Target, a Novosphingobium protein containing an RNA polymerase sigma factor 70 region 4 type 2 domain: MSRQPSRRALLRAERRGLSRMTPFQREVFLTLRIETVSYAELARHHGVGVGEIETAFTQALLILMRCVREREPWWRRLWPW

Starting design, an 86-residue minibinder: SRELRDILRAIRFLLQLSPGGSKRQAVQFLRHAARPVARFARREGNPEAERIARRDAERRIRELERGEATIEEVAERFVDRVEQLA

Computed backbone of the complex, before any changes:
Amino acid sequence: MSRQPSRRALLRAERRGLSRMTPFQREVFLTLRIETVSYAELARHHGVGVGEIETAFTQALLILMRCVREREPWWRRLWPW
Amino acid sequence: SRELRDILRAIRFLLQLSPGGSKRQAVQFLRHAARPVARFARREGNPEAERIARRDAERRIRELERGEATIEEVAERFVDRVEQLA
């Protein structure tokens, strides 16, 4: 278990990651995580190329992984959100 | 390839966090995740890996839809298969 965080720790890391994304990265991440929207549709909605959507999603995933790797201060376990 | 491993680990963790174990959301996310994986596999000089990653994602989706595997099993199988390509 020392190598894999608990579900609660993963949820806390996800919240931290969302806060560190740019607004665009966050919107792309949440949409592609939850909705059935295609990359092309999302690109049209934002007036950008599909490559920009791909880059934003990829960067969001990397931000999340950095947050998962962070050592949590003891007070984060007491944080209700 | 550190970035590819990070992407795969992020995908695995997000699959495990699917709200209420929602199969529908796991399927949608797995479909979307193939692009980042394929992009990084191509950067490492393996152009066939894009096709293999997409086909493996389709296989894992069918396993979820048929009830043949749990979301956790699918996450592990997809990550393991793609890491072999890197």

The site was largely helical. Binder helix 1 lay across target Leu10, Phe29, Leu61, Leu64, Met65 and Val68, near target Arg7, Arg33 and Arg69. Binder helix 2 met target Tyr39, Glu54, Phe57 and a loop spanning Glu35 to Val37. All structures and binding outcomes here were predictions, with no experimental measurements behind them.

Every mutation was in the binder. Each variant was made from, and compared with, the best design so far, called the reference.

## Variant 1

With p.Leu14Lys and p.Arg39His, predicted binding suffered severely. Leu14 had packed against target Phe29, Arg33 and Leu64, and Arg39 had hydrogen-bonded to target Thr55. The variant could not be placed reliably on the target. A charge in that largely hydrophobic pocket was a plausible cause, although neither mutation was tested alone.

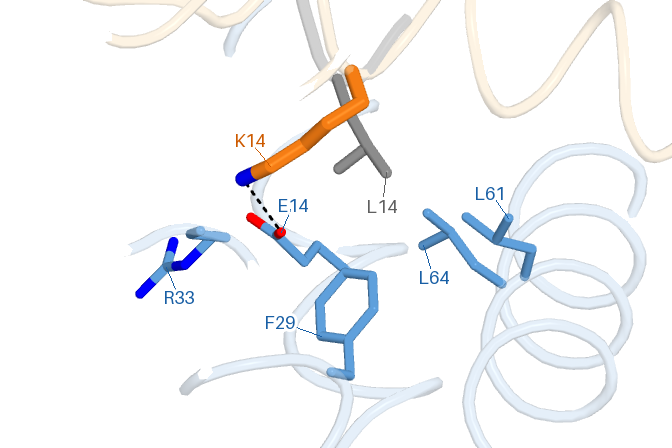
The p.Leu14Lys site with target Glu14, Phe29, Arg33, Leu61 and Leu64 (old side chain gray, new orange, target residues blue). Each close-up shows one of several predicted models, with close polar atoms joined by dashes; the description keeps to bonds found in a majority of the models.

## Variant 2

Given p.Ile7Val and p.Phe13Ala, the design roughly matched the reference in predicted binding. Position 7 kept target Leu62 but lost Leu61, and position 13 kept target Leu10 but lost Val68. Binder Arg39 gained a salt bridge to target Glu54. Neither large side chain appeared essential.

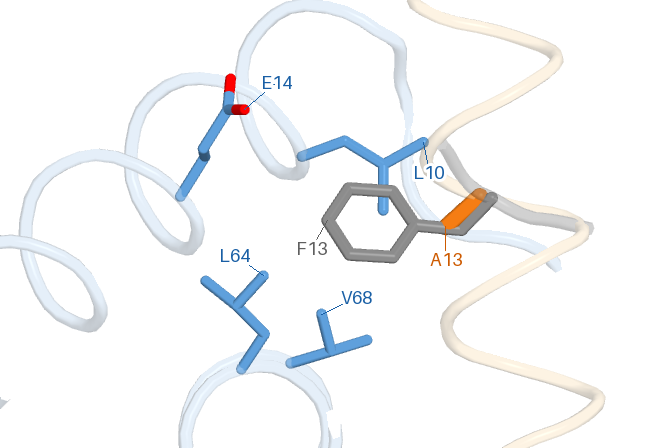
The p.Phe13Ala site with target Leu10, Glu14, Leu64 and Val68.

## Variant 3

Computed affinity after p.Leu14Val and p.His32Leu stood below that of the reference. The shorter Val14 lost target Leu64 and the backbone hydrogen bond to target Arg33. Binder Leu32 still packed, but could not make histidine's side-chain hydrogen bonds to the backbone of target Leu32 and Val37. Either loss may have outweighed the hydrogen bonds gained by binder Gln25 and Gln28.

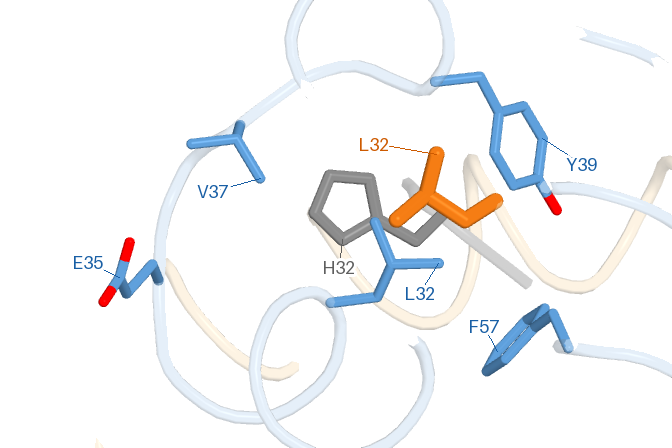
The p.His32Leu site with target Leu32, Glu35, Val37, Tyr39 and Phe57.

## Variant 4

With p.Arg55Glu, modelled binding was essentially unaffected. This helix 3 position had no lasting target contact with either residue, which probably explained why it tolerated charge reversal.

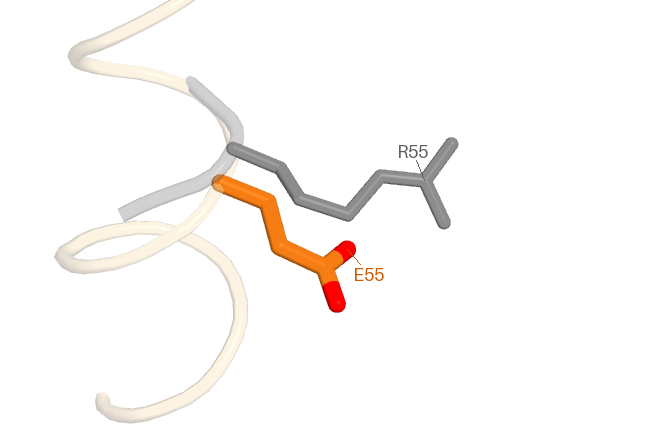
The p.Arg55Glu site, with no target residue close enough to draw.

## Variant 5

Given p.Phe13Ile and p.Gln25Arg, the design was predicted to outperform the reference, and replaced it. Ile13 retained phenylalanine's packing against target Leu10 and Val68. Gln25 had grazed target Arg33 and Ile34, whereas Arg25 made no persistent contact. Binder Ala10 gained packing on target Met65, the Leu17 backbone bonded to target Arg33, and Arg39 bonded to the backbone of target Gly51. The helices may have settled more closely, but neither mutation could be credited alone.

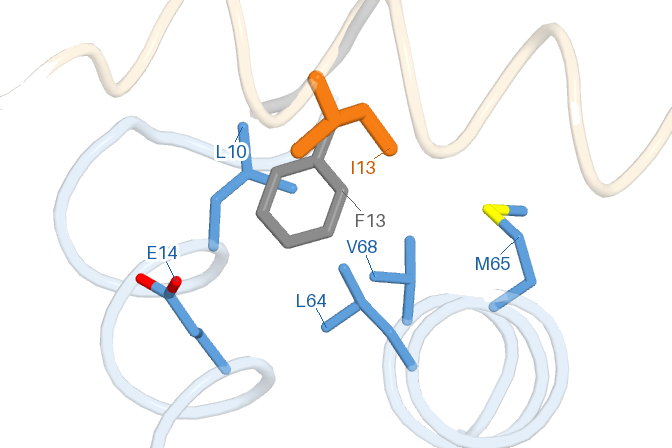
The p.Phe13Ile site with target Leu10, Glu14, Leu64, Met65 and Val68.

## Variant 6

Predicted affinity after p.Ile13Gln and p.Leu14Phe fell below that of the reference. Polar Gln13 kept target Leu10 but exchanged Val68 for Pro5. Phe14 kept target Leu64 and reached Glu14 and Val68, but lost Phe29 and Arg33, including the backbone hydrogen bond. The ring may have fitted poorly in leucine's pocket, or glutamine may have been too polar for its neighbours.

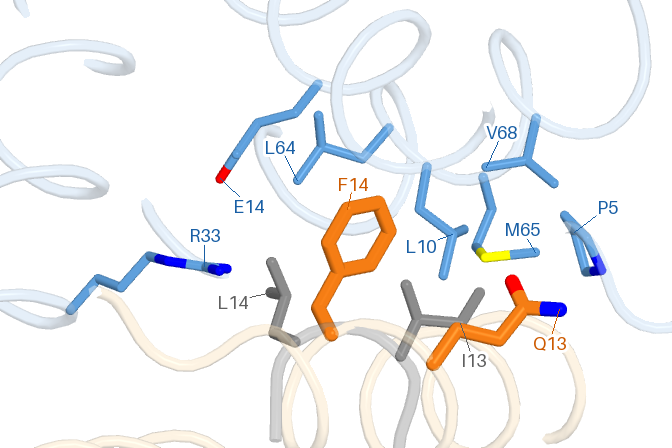
The p.Ile13Gln and p.Leu14Phe sites with target Pro5, Leu10, Glu14, Arg33, Leu64, Met65 and Val68.

## Variant 7

With p.Ser18Thr, predicted binding improved, and the variant became the reference. Ser18, in the loop after helix 1, had brushed target Arg7 and Arg33; Thr18 brushed only Arg33. Binder Arg39 lost its bond to target Gly51. The contacts did not explain the gain, though a branched side chain might have steadied the loop.

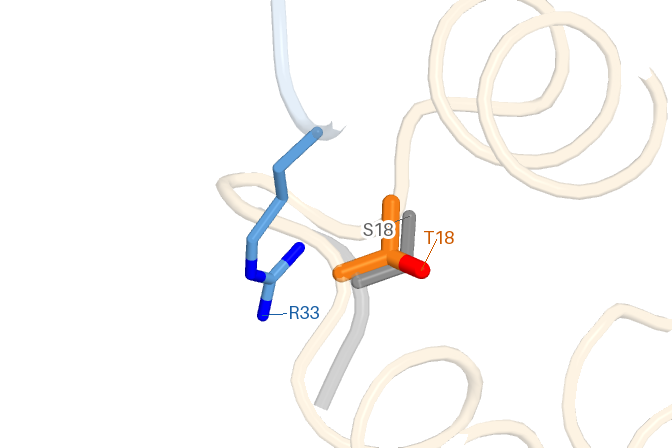
The p.Ser18Thr site with target Arg33.

## Variant 8

Given p.Arg2Ile and p.Thr18Arg, the reference remained the better predicted binder. Ile2 removed a like charge near target Arg69 but made no stable contact, while Arg18 brought positive charge near target Arg7 and Arg33. The backbone hydrogen bond of binder Leu17 shifted from target Arg33 to Arg7. Repulsion at position 18 was a possible cause, though not isolated.

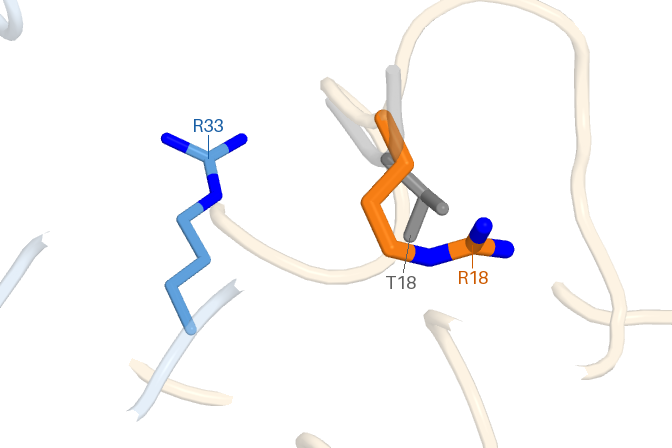
The p.Thr18Arg site with target Arg33.

## Variant 9

Computed affinity after p.His32Asn and p.Leu85Ala was about level with that of the reference. Asn32 lost contact with target Leu32 but kept the hydrogen bonds to target Val37 and Tyr39, and the packing on Tyr39. A smaller polar residue apparently preserved enough of histidine's role. Position 85, in helix 4, had no regular target contact before or after.

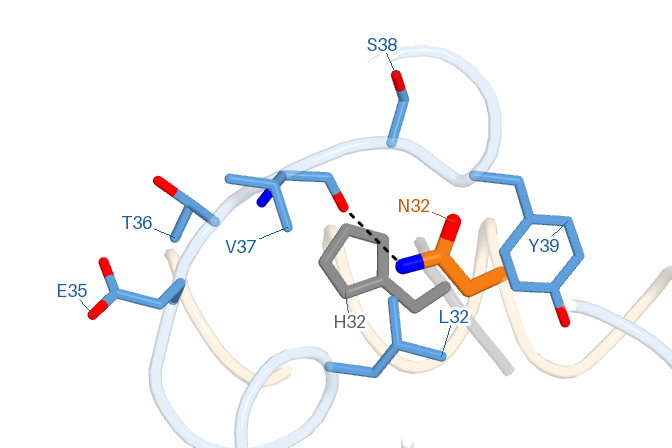
The p.His32Asn site with target Leu32, Glu35, Thr36, Val37, Ser38 and Tyr39.

## Variant 10

With p.Ile13Val, modelled binding barely changed. Valine kept target Leu10 but lost Val68, and binder Ala10 lost target Met65. As in variant 2, reaching Val68 from this position seemed dispensable.

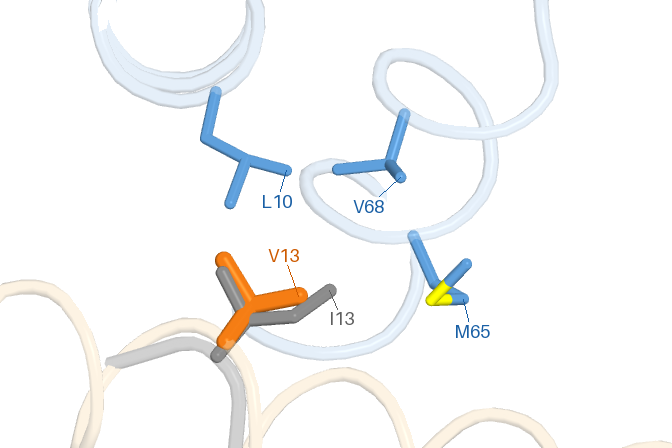
The p.Ile13Val site with target Leu10, Met65 and Val68.

## Variant 11

Given p.Ile7Thr and p.Arg35Lys, the design was expected to bind about as well as the reference. Ile7 had packed against target Thr58 and Leu62, whereas Thr7 only skimmed target Leu61 and Leu62. Lys35, also long and positive, preserved arginine's packing on target Tyr39 and its salt bridge to Glu54.

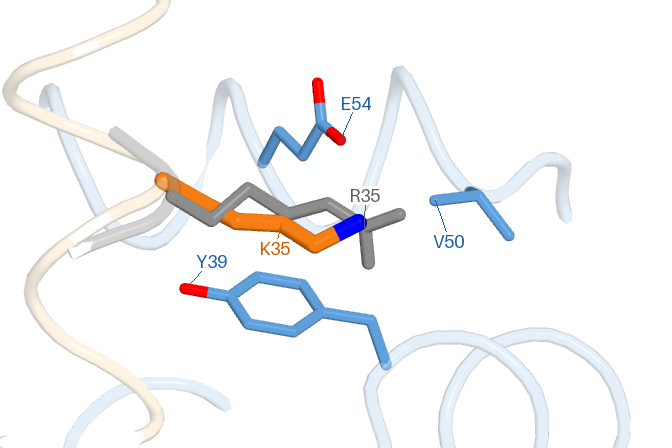
The p.Arg35Lys site with target Tyr39, Val50 and Glu54.

## Variant 12

Predicted affinity after p.Ile7Val alone stayed near that of the reference. The shorter side chain kept target Leu62 and gave up Thr58, again suggesting that bulk here contributed little.

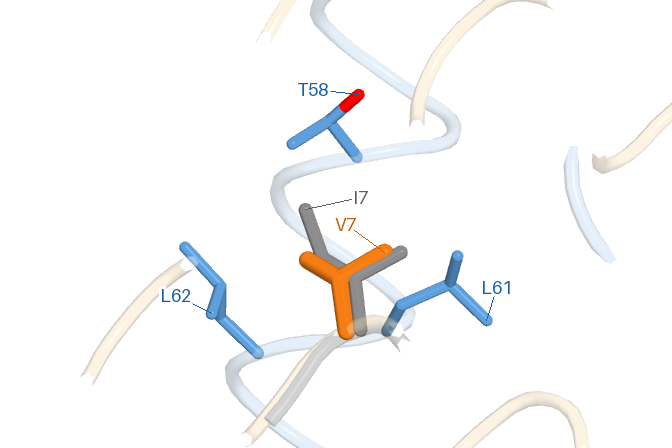
The p.Ile7Val site with target Thr58, Leu61 and Leu62.

## Variant 13

With p.Arg35His, computed binding was largely unchanged. Histidine still packed against target Tyr39, and a hydrogen bond replaced the salt bridge to target Glu54. A full positive charge was apparently unnecessary.

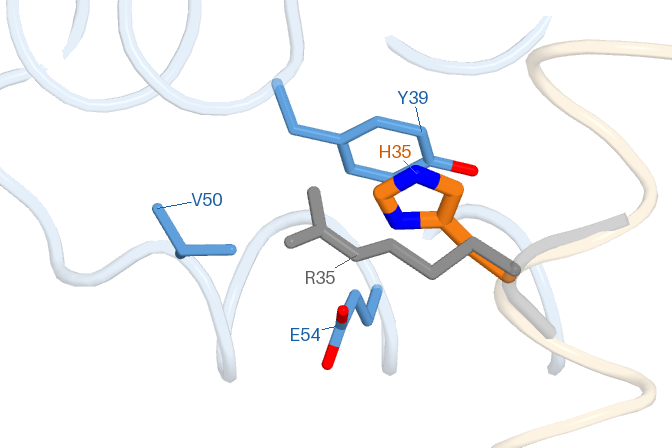
The p.Arg35His site with target Tyr39, Val50 and Glu54.

## Variant 14

Given p.Arg9Glu and p.Gln28Ser, the design surpassed the reference in predicted binding and took its place. Glu9 packed against target Met65 as arginine had, and its negative charge may have better suited this arginine-rich target. Ser28 traded glutamine's packing on target Thr36 for a hydrogen bond to the backbone of target Glu35. Binder His32 gained target Thr36, and Ile13 gained target Met65. The two mutations' contributions were not separated.

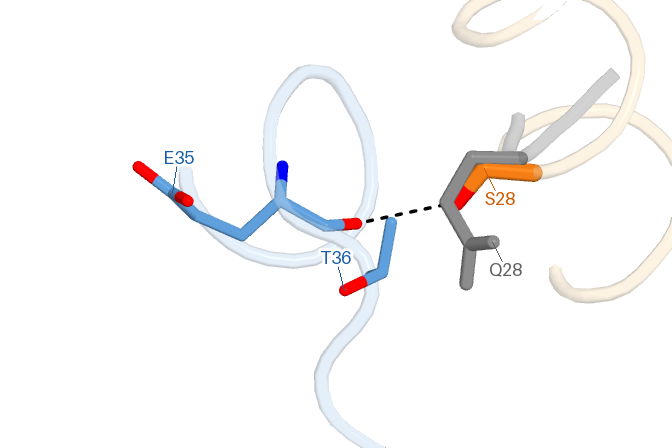
The p.Gln28Ser site with target Glu35 and Thr36.

## Variant 15

Modelled affinity after p.Glu72Ala remained close to that of the reference. Neither residue engaged the target consistently from this helix 4 position, so there was probably little to gain or lose.

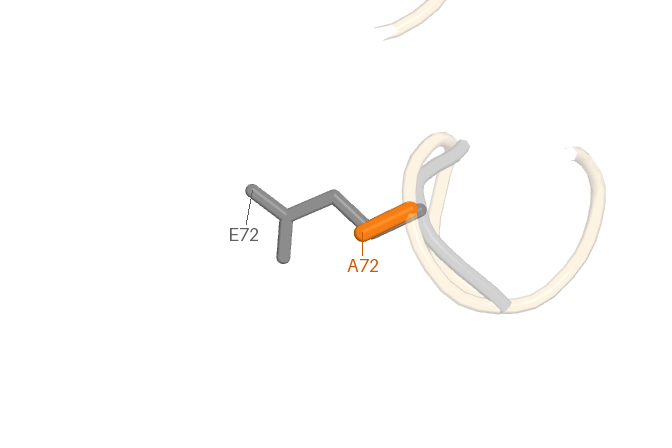
The p.Glu72Ala site, with no target residue close enough to draw.

## Variant 16

With p.Ile7Val and p.Arg35Gln, predicted binding was much the same. Packing on target Leu62 from position 7 faded to a glancing contact. Neutral Gln35 kept the packing on target Tyr39 and Glu54 and replaced the salt bridge with a hydrogen bond, which again seemed sufficient.

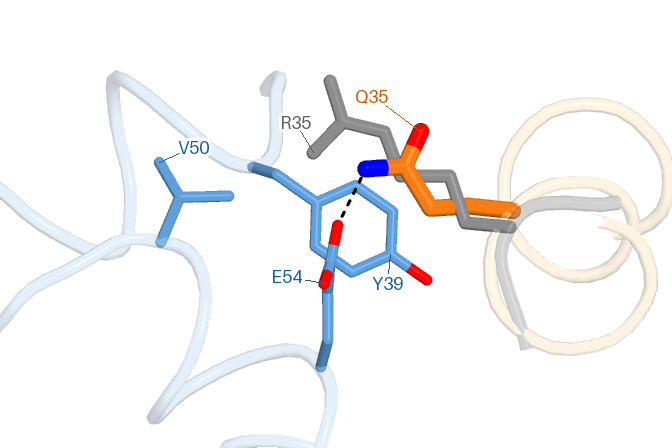
The p.Arg35Gln site with target Tyr39, Val50 and Glu54.

## The final design

Variant 14 was best overall, carrying p.Arg9Glu, p.Phe13Ile, p.Ser18Thr, p.Gln25Arg and p.Gln28Ser. It was predicted to bind far better than the starting design, with a confidently modelled interface.

Final sequence: SRELRDILEAIRILLQLTPGGSKRRAVSFLRHAARPVARFARREGNPEAERIARRDAERRIRELERGEATIEEVAERFVDRVEQLA

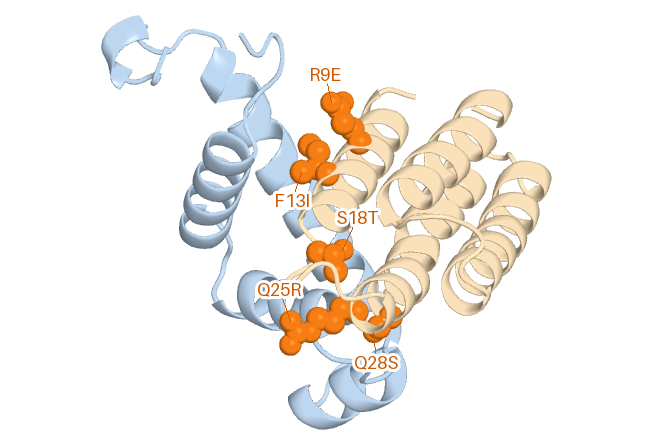
The final complex, with the target pale blue, the binder pale orange and side chains differing from the start as orange spheres.

## What the predictions favored

On binder helix 1, the predictions favored leucine at position 14, against target Phe29, Arg33 and Leu64. Lysine, valine and phenylalanine there all accompanied weaker predicted binding, though always alongside another mutation. Nonpolar Ala10, Ile13 and Leu17 covered the neighbouring hydrophobic surface, with some latitude in size at position 13. Glu9 belonged to a favorable pair, and threonine was preferred to serine at position 18.

On binder helix 2, they favored histidine or asparagine at position 32, hydrogen-bonding to the target loop backbone, and the best design added such a bond from Ser28. Position 35 accepted arginine, lysine, histidine or glutamine, all able to donate hydrogen bonds to target Glu54. Binder Asp6 and Arg39 formed salt bridges with target Arg69 and Glu54, respectively, while Phe29, Pro36 and Phe40 packed around target Phe57 and Thr58, though none was varied alone.

Besides replacing Leu14, the changes to avoid, each seen only in a double mutant, were glutamine at 13, arginine at 18 and leucine at 32, with isoleucine at 2 and histidine at 39 also uncleared. Trimming position 7 or altering positions 55, 72 and 85 offered no predicted benefit.